# Interface substitutions in a minibinder against a WW domain-containing protein

The starting design is a 63-residue minibinder that lays two helices against a WW domain-containing protein from the Bacteroidota/Chlorobiota group. All structures and outcomes described here are computed predictions, plausible but not verified by measurement.

Target sequence: MKKILHLLAILAFCSSYSQDWKMLFESEMGTYYYKPNTDETAWVKIVSNKTEYYPSKTSTQTKTVDGHKTILWKFNCRSRKLGIIKSTTYSKNGKVLESFSENEILVEMDYVNPDSIGEELLNYFCTSE

Starting design: EEEEESSSSSSSSSRRLLRRIIDSFKRKMKAAIEAKGGGDAEEVAEALLSYLKIMARLIKEFF

Folding the sequences together gives this model.
Amino acid sequence: MKKILHLLAILAFCSSYSQDWKMLFESEMGTYYYKPNTDETAWVKIVSNKTEYYPSKTSTQTKTVDGHKTILWKFNCRSRKLGIIKSTTYSKNGKVLESFSENEILVEMDYVNPDSIGEELLNYFCTSE
Amino acid sequence: EEEEESSSSSSSSSRRLLRRIIDSFKRKMKAAIEAKGGGDAEEVAEALLSYLKIMARLIKEFF
């Protein structure tokens, strides 16, 4: 019994090392994964068969694909604010479809609405788990 | 849908953040146009507008 529990704990630990992304939750917008970055930033990946992107800089309408989006969040647990540093949208085969990046120092931050996805993300970012 | 963003829902924090992002973009656009001497103003405007529409969608989704 105890040896099996130690083995399971080791396997879970090894999975953390080999798998960078931790699954958080699912929503209609997709499956959300988390990866830490710094004390004030974290990665979120959103996997969906309805991933939206603008096909060009001048497009006014989005297209949807089976793919994923990664977002680098800036967060402040004391003030309960979020900001977006980077966003990249990928097709299923890993092609970059859309991206932007901002200087982390220049990122605009604000409160998130109650019961928003942003609040749920902020709660995860600000717990030590 | 953006135009409707419907003041009925996320109007307070999402609108406030989007306005600040728009104001920041105006400053960045002005600086970039001045640096390029005005000759590439259309290219700069396209790049900044592209960023703004992506950000507006993300803000609507998450905030």
């Amino acid at each position: 019994m105890k040896k099996i529990l130690h083995l399971l704990a080791i396997l879970a630990f090894c999975s953390s090392y080999s798998q960078d992304w931790k699954m958080l939750f699912e929503s209609e917008m997709g499956t959300y994964y988390y990866k830490p970055n710094t004390d004030e930033t974290a990665w979120v990946k959103i996997v969906s068969n309805k991933t939206e992107y603008y096909p060009s800089k001048t497009s006014t309408q989005t297209k949807t694909v089976d793919g994923h989006k990664t977002i680098l969040w800036k967060f402040n647990c004391r003030s309960r604010k979020l900001g977006i540093i980077k966003s990249t949208t990928y097709s299923k085969n890993g092609k970059v479809l859309e991206s932007f990046s901002e200087n982390e120092i220049l990122v605009e931050m604000d409160y998130v609405n109650p019961d928003s996805i942003g609040e749920e993300l902020l709660n995860y970012f600000c717990t030590s788990e | 849908e953006e135009e409707e963003e419907s003041s009925s829902s996320s109007s307070s924090s999402s609108r406030r953040l989007l306005r600040r992002i728009i104001d920041s973009f105006k400053r960045k656009m002005k600086a970039a146009i001045e640096a390029k001497g005005g000759g590439d103003a259309e290219e700069v405007a396209e790049a900044l507008l592209s960023y703004l529409k992506i950000m507006a969608r993300l803000i609507k989704e998450f905030f």

The binder's first helix presents Arg16, Arg20 and Lys28 to an acidic patch formed by target Glu102, Glu108 and Asp110. Its second helix crosses the target's strands, with binder Ile54, Met55 and Leu58 around target Phe100. At the binder's C-terminus, Phe62 and Phe63 settle among hydrophobic residues around target Trp73. This design is the first lead, and each variant is made from the current lead.

## 1. R16I, I21V, Y51H

Binder Arg16 forms a salt bridge with target Asp110, Ile21 touches target Glu108, and Tyr51 contacts target Phe100 and hydrogen-bonds to Glu102. Relative to the current lead, the substitutions seem to leave predicted complex formation unaffected. Val21 and His51 preserve the packing, while the salt bridge and hydrogen bond disappear, suggesting that neither is essential.

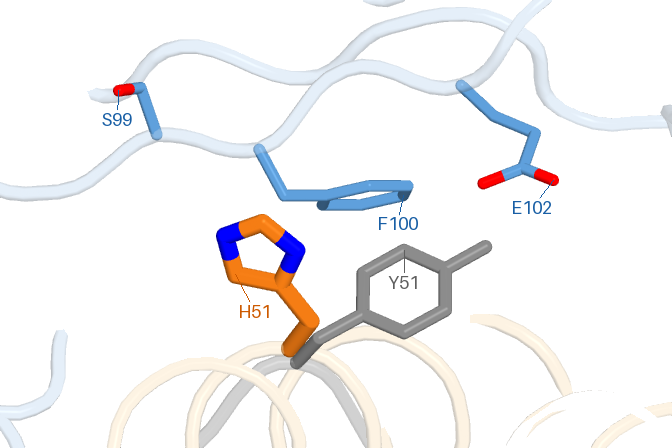
Y51H beside target Phe100 and Glu102, with the old side chain gray, the new one orange and target residues blue. Each close-up shows one of several predicted models, with close polar atoms joined by dashes; a bond that most other predictions lack is treated as absent in the text.

## 2. S13N, Y51F, K53L, I54L

Binder Ser13 grazes the target's 110–113 loop, Tyr51 and Ile54 meet target Phe100, and Lys53 lies on target Tyr54 while hydrogen-bonding to nearby backbone. With these substitutions in place, the binder is predicted to underperform the current lead. No reliable pose emerges, so contacts cannot explain the decline.

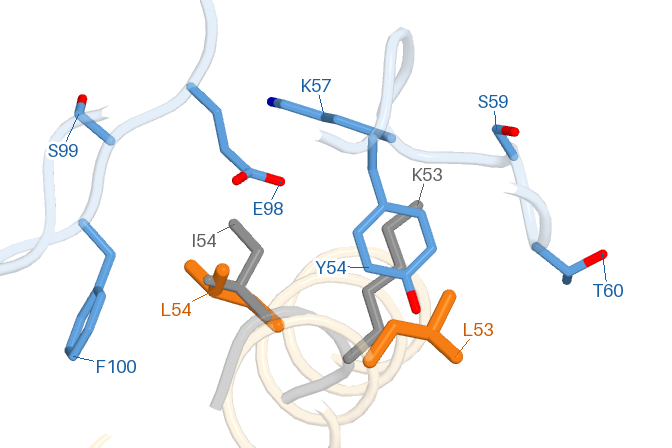
K53L and I54L near target Tyr54, Glu98 and Phe100.

## 3. R20I, K53H, I54F

Binder Arg20 bridges target Glu108 and Asp110, Lys53 lies on target Tyr54, and Ile54 contacts target Glu98 and Phe100. After these substitutions, predicted affinity drops sharply. The binder cannot be placed with confidence. Lost charge pairing at position 20 or crowding at position 54 may contribute.

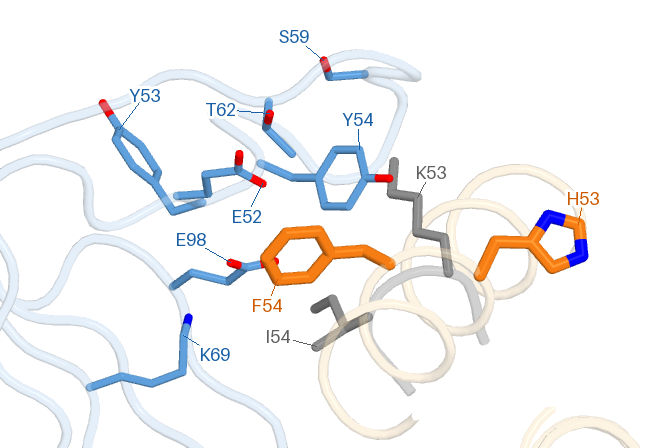
I54F and K53H near target Tyr54, Lys69 and Glu98.

## 4. S14R, E46D, F62L

Consider replacing binder Ser14, which skims target Asn113, Glu46, which touches target Thr58, and Phe62, which nestles among target Tyr32, Ile71, Trp73 and Ile117. Modelled affinity is greatly lowered relative to the current lead. The pose is uncertain, but leucine may fill the hydrophobic site less well than an aromatic ring.

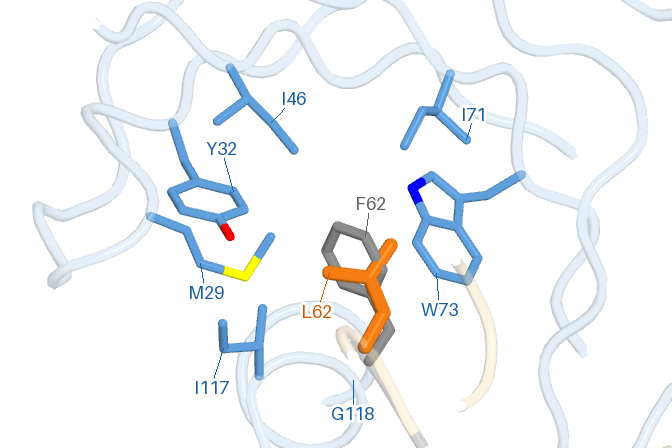
F62L among target Tyr32, Ile71, Trp73 and Ile117.

## 5. K53R, F62Q

Binder Lys53 bonds to the backbone of target Lys57 and Ser59, and Phe62 occupies the hydrophobic site. Computed affinity following these substitutions turns out lower, with no dependable pose. Arginine conserves the charge, so polar glutamine in nonpolar surroundings is the likelier cause.

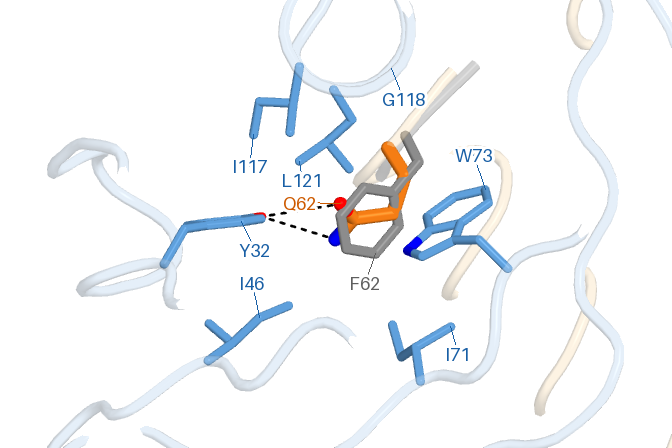
F62Q among target Ile71, Trp73, Ile117 and Leu121.

## 6. R20K, R57H, E61Q

Binder Arg20 pairs with target Glu108 and Asp110, and Glu61 touches target Met29. Binder Arg57 pairs with target Glu52 and Glu98 but lies near target Lys69. The substitutions seem to favor complex formation in the model, and this variant becomes the lead.

Lys20 keeps the salt bridge to target Asp110, and Gln61 stays on target Met29. His57 hydrogen-bonds to target Glu52 and rests against target Tyr54 and Thr62. A largely neutral histidine may relieve repulsion from Lys69, although its contribution is not isolated.

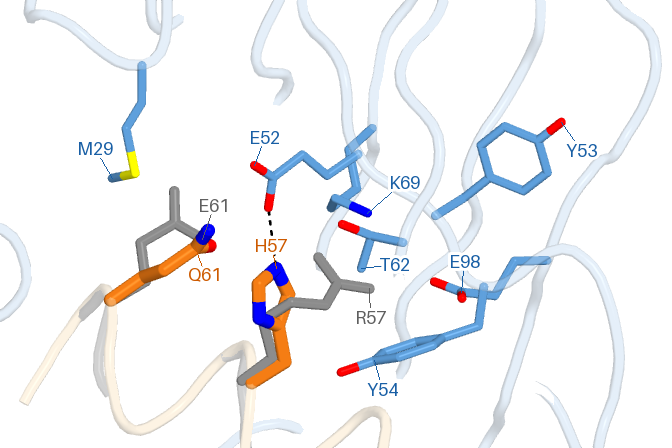
R57H and E61Q with target Met29, Glu52, Tyr54 and Lys69.

## 7. L17G, K28F, E46D, H57T

Binder Leu17 covers target residues 108–110, Lys28 pairs with target Glu102, Glu46 grazes target Thr58, and His57 bonds to target Glu52. With these substitutions, the binder is expected to underperform the current lead. Gly17 and Thr57 make only glancing contacts, and the salt bridges from binder positions 20 and 28 vanish. Glycine may also destabilize the first helix.

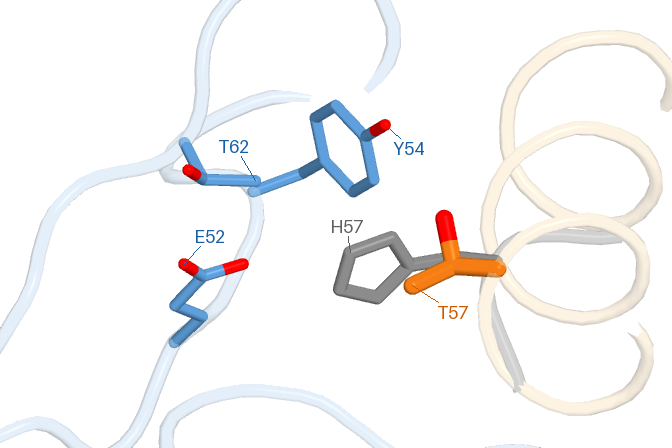
H57T beside target Glu52, Tyr54 and Thr62.

## 8. R27K, K53R

Binder Arg27 only brushes target Glu108, whereas Lys53 contacts target Tyr54 and the adjoining loop backbone. After these substitutions, predicted affinity stays about the same. Lys27 makes no lasting contact. Arg53 retains the packing and most backbone bonding, consistent with a conservative exchange.

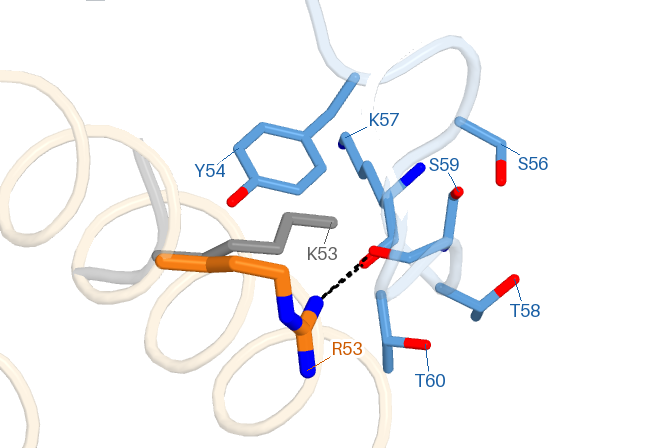
K53R beside target Tyr54, Lys57, Ser59 and Thr60.

## 9. I21V, R27K, K53F

Consider changing binder Ile21 and Arg27, both near target Glu108, along with the loop-bonding Lys53. Modelled affinity is neither appreciably raised nor lowered. Val21 keeps its contact and Lys27 has none that persists. Phe53 lies against target Tyr54 and Thr60 without the hydrogen bonds, so packing may suffice there.

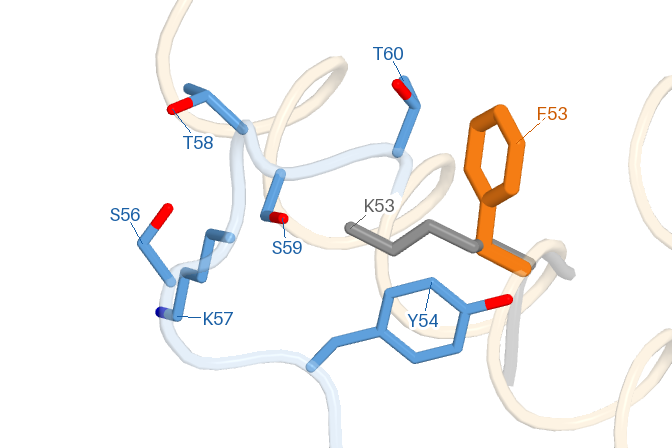
K53F beside target Tyr54 and Thr60.

## 10. I21V, F25E

Binder Ile21 touches target Glu108, while Phe25 has no stable target contact. Computed affinity turns out higher, and both substitutions are carried forward. Val21 still touches Glu108, and Glu25 sits near the like-charged target Glu102, so the contacts do not explain the gain. I21V has appeared in two neutral variants, which tentatively points to F25E.

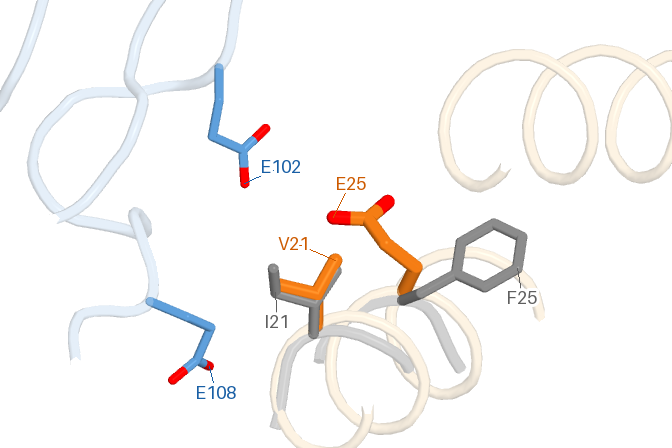
I21V and F25E with target Glu102 and Glu108.

## 11. S9G, Y51R, F63Y

Binder Ser9 has no lasting contact, Tyr51 rests on target Phe100, and Phe63 sits against target Trp73, Leu82 and Val112. The substitutions seem to favor predicted complex formation, giving a new lead.

Gly9 remains free. Arg51 forms a salt bridge with target Glu102 and bonds to the backbone of target Ser101. Tyr63 preserves the ring's packing, adds target Tyr111, and hydrogen-bonds to the backbone of target Leu82 and Gly83. Both the positive charge beside an acid and the well-partnered hydroxyl plausibly help.

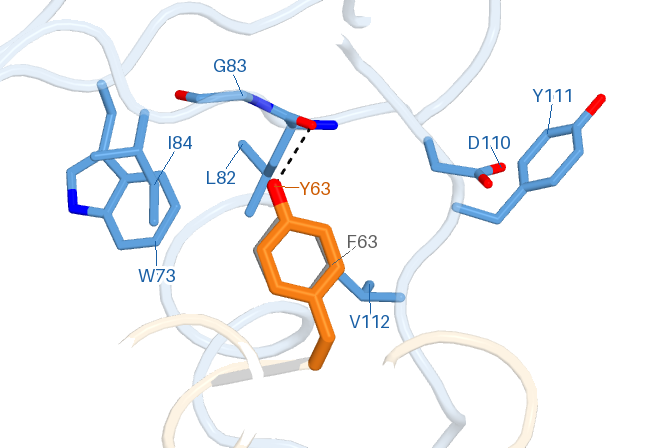
F63Y among target Trp73, Leu82, Gly83 and Val112.

## 12. R16E, K28P, R51M, I54V

Binder Arg16 pairs with target Asp110, Lys28 and Arg51 pair with target Glu102, and Ile54 contacts target Glu98 and Phe100. With these substitutions, the binder is predicted to fall far short of the current lead. No trustworthy pose results. Removing positive charges opposite the acidic patch is probably costly, and proline may disrupt the helix.

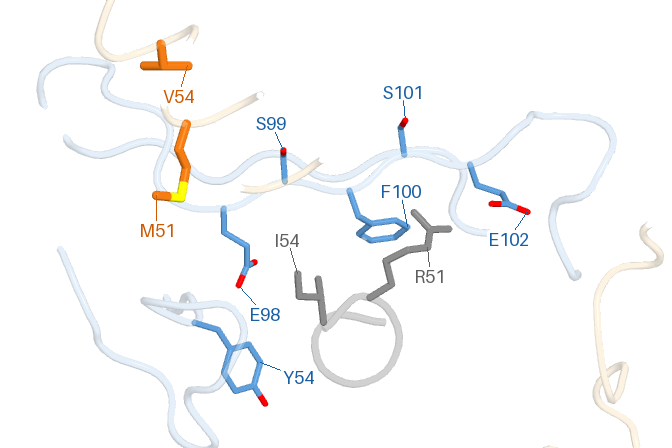
I54V and R51M, laid onto the earlier design's pose, near target Glu98, Phe100 and Glu102.

## 13. K28R, S50D

Binder Lys28 pairs with target Glu102, and Ser50 touches target Lys57. After these substitutions, affinity is expected to decrease. Arg28 and Asp50 keep the same partners, leaving the loss unexplained by contacts.

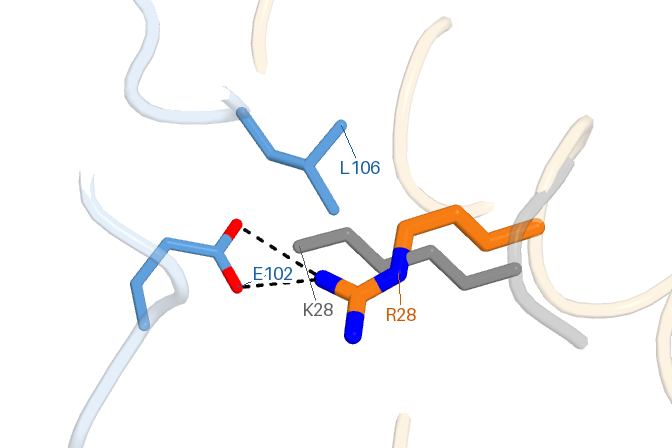
K28R beside target Glu102 and Leu106.

## 14. K20L, K28Y, K53E, H57N

Consider replacing binder Lys20 and Lys28, paired with target Asp110 and Glu102, together with Lys53 and His57, both against target Tyr54. Modelled affinity is greatly lowered. Both salt bridges disappear, and Glu53 loses the original bonds to the target loop, although Asn57 still bonds to target Glu52. Poorer charge complementarity is the likely reason.

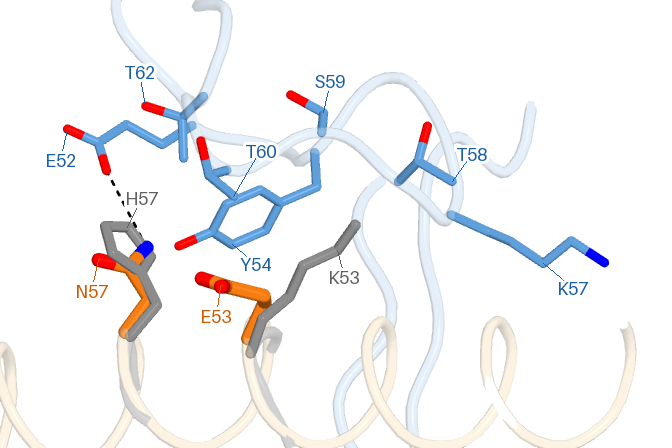
K53E and H57N near target Glu52, Tyr54 and Thr60.

## 15. S11N, S14Q, A47E, L52V

Binder Ser11 touches target Asn113, whereas Ser14, Ala47 and Leu52 lack persistent contacts. Computed affinity turns out higher, and this variant takes the lead. Glu47 gains a salt bridge to target Lys57, a plausible but unisolated source of the improvement. Gln14 brushes target Asn113, while Asn11 and Val52 have no regular partner.

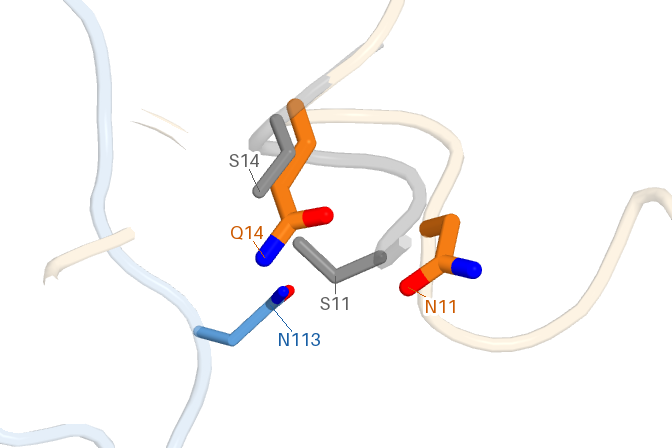
S11N and S14Q near target Asn113.

## 16. S13H, Y63N

Binder Ser13 skims the target loop around Asp110, and Tyr63 is seated against target Trp73, Leu82 and Val112. The substitutions seem to strongly disfavor complex formation in the model. His13 remains peripheral, while Asn63 merely grazes target Asn113 and Ser116. Losing the ring's packing and the hydrogen bonds at position 63 probably dominates.

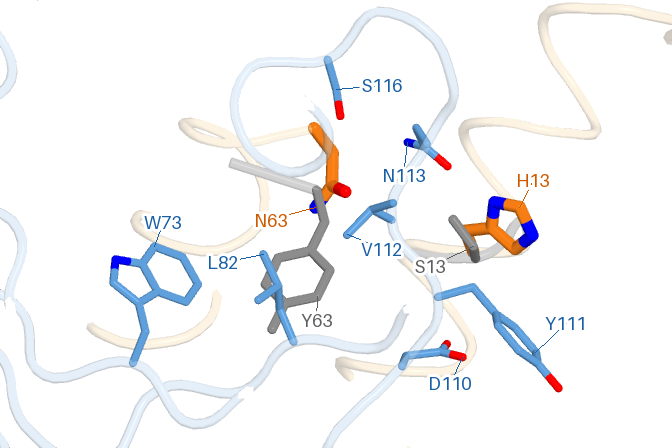
Y63N and S13H with target Trp73, Leu82, Val112 and Asn113.

## 17. E1S, S10L, G38E

The backbone of binder Ser10 hydrogen-bonds to target Asn113, while Glu1 and Gly38 do not engage the target. With these substitutions, the binder is predicted to roughly match the current lead, which is retained. None of the new residues makes lasting contact, suggesting that the Ser10 bond is dispensable.

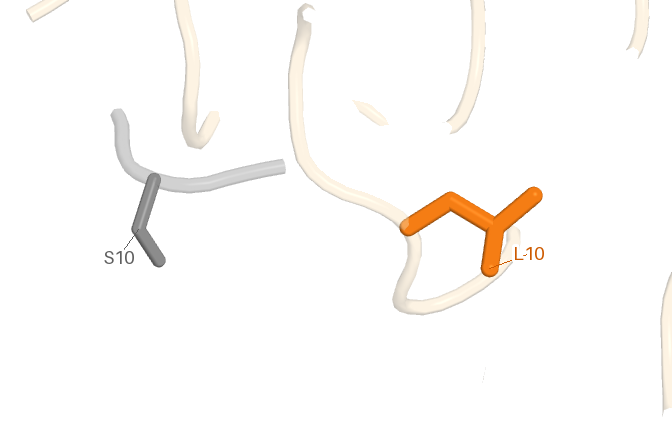
S10L, with the old binder laid onto the new pose and no target residue close enough to draw.

## The final design and what the target favors

Variant 15 is the best design overall and is predicted to far outperform the start. It carries S9G, S11N, S14Q, R20K, I21V, F25E, A47E, Y51R, L52V, R57H, E61Q and F63Y.

Final design: EEEEESSSGSNSSQRRLLRKVIDSEKRKMKAAIEAKGGGDAEEVAEELLSRVKIMAHLIKQFY

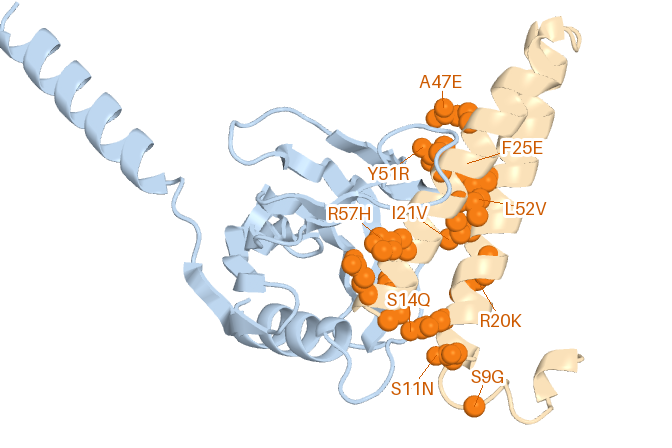
The final complex, with the target pale blue, the binder pale orange and side chains that differ from the start as orange spheres.

The predictions favor aromatic residues at binder positions 62 and 63 against the hydrophobic site around target Trp73, with Tyr63 also bonding to target backbone. Binder Ile54, Met55 and Leu58 supply aliphatic packing over target Ile84 and Phe100. Basic residues at binder positions 20, 28 and 51 complement the acidic patch, while Glu47 meets target Lys57 and His57 suits the space beside target Glu52 and Tyr54. Binder position 53 accepts lysine, arginine or phenylalanine.

Because the substitutions come in groups, individual assignments remain inferences. Taken together, the predictions argue against smaller or nonaromatic residues at binder positions 62 and 63, replacing Ile54, putting glycine or proline in the first helix, and stripping several positive charges from the face that meets the acidic patch.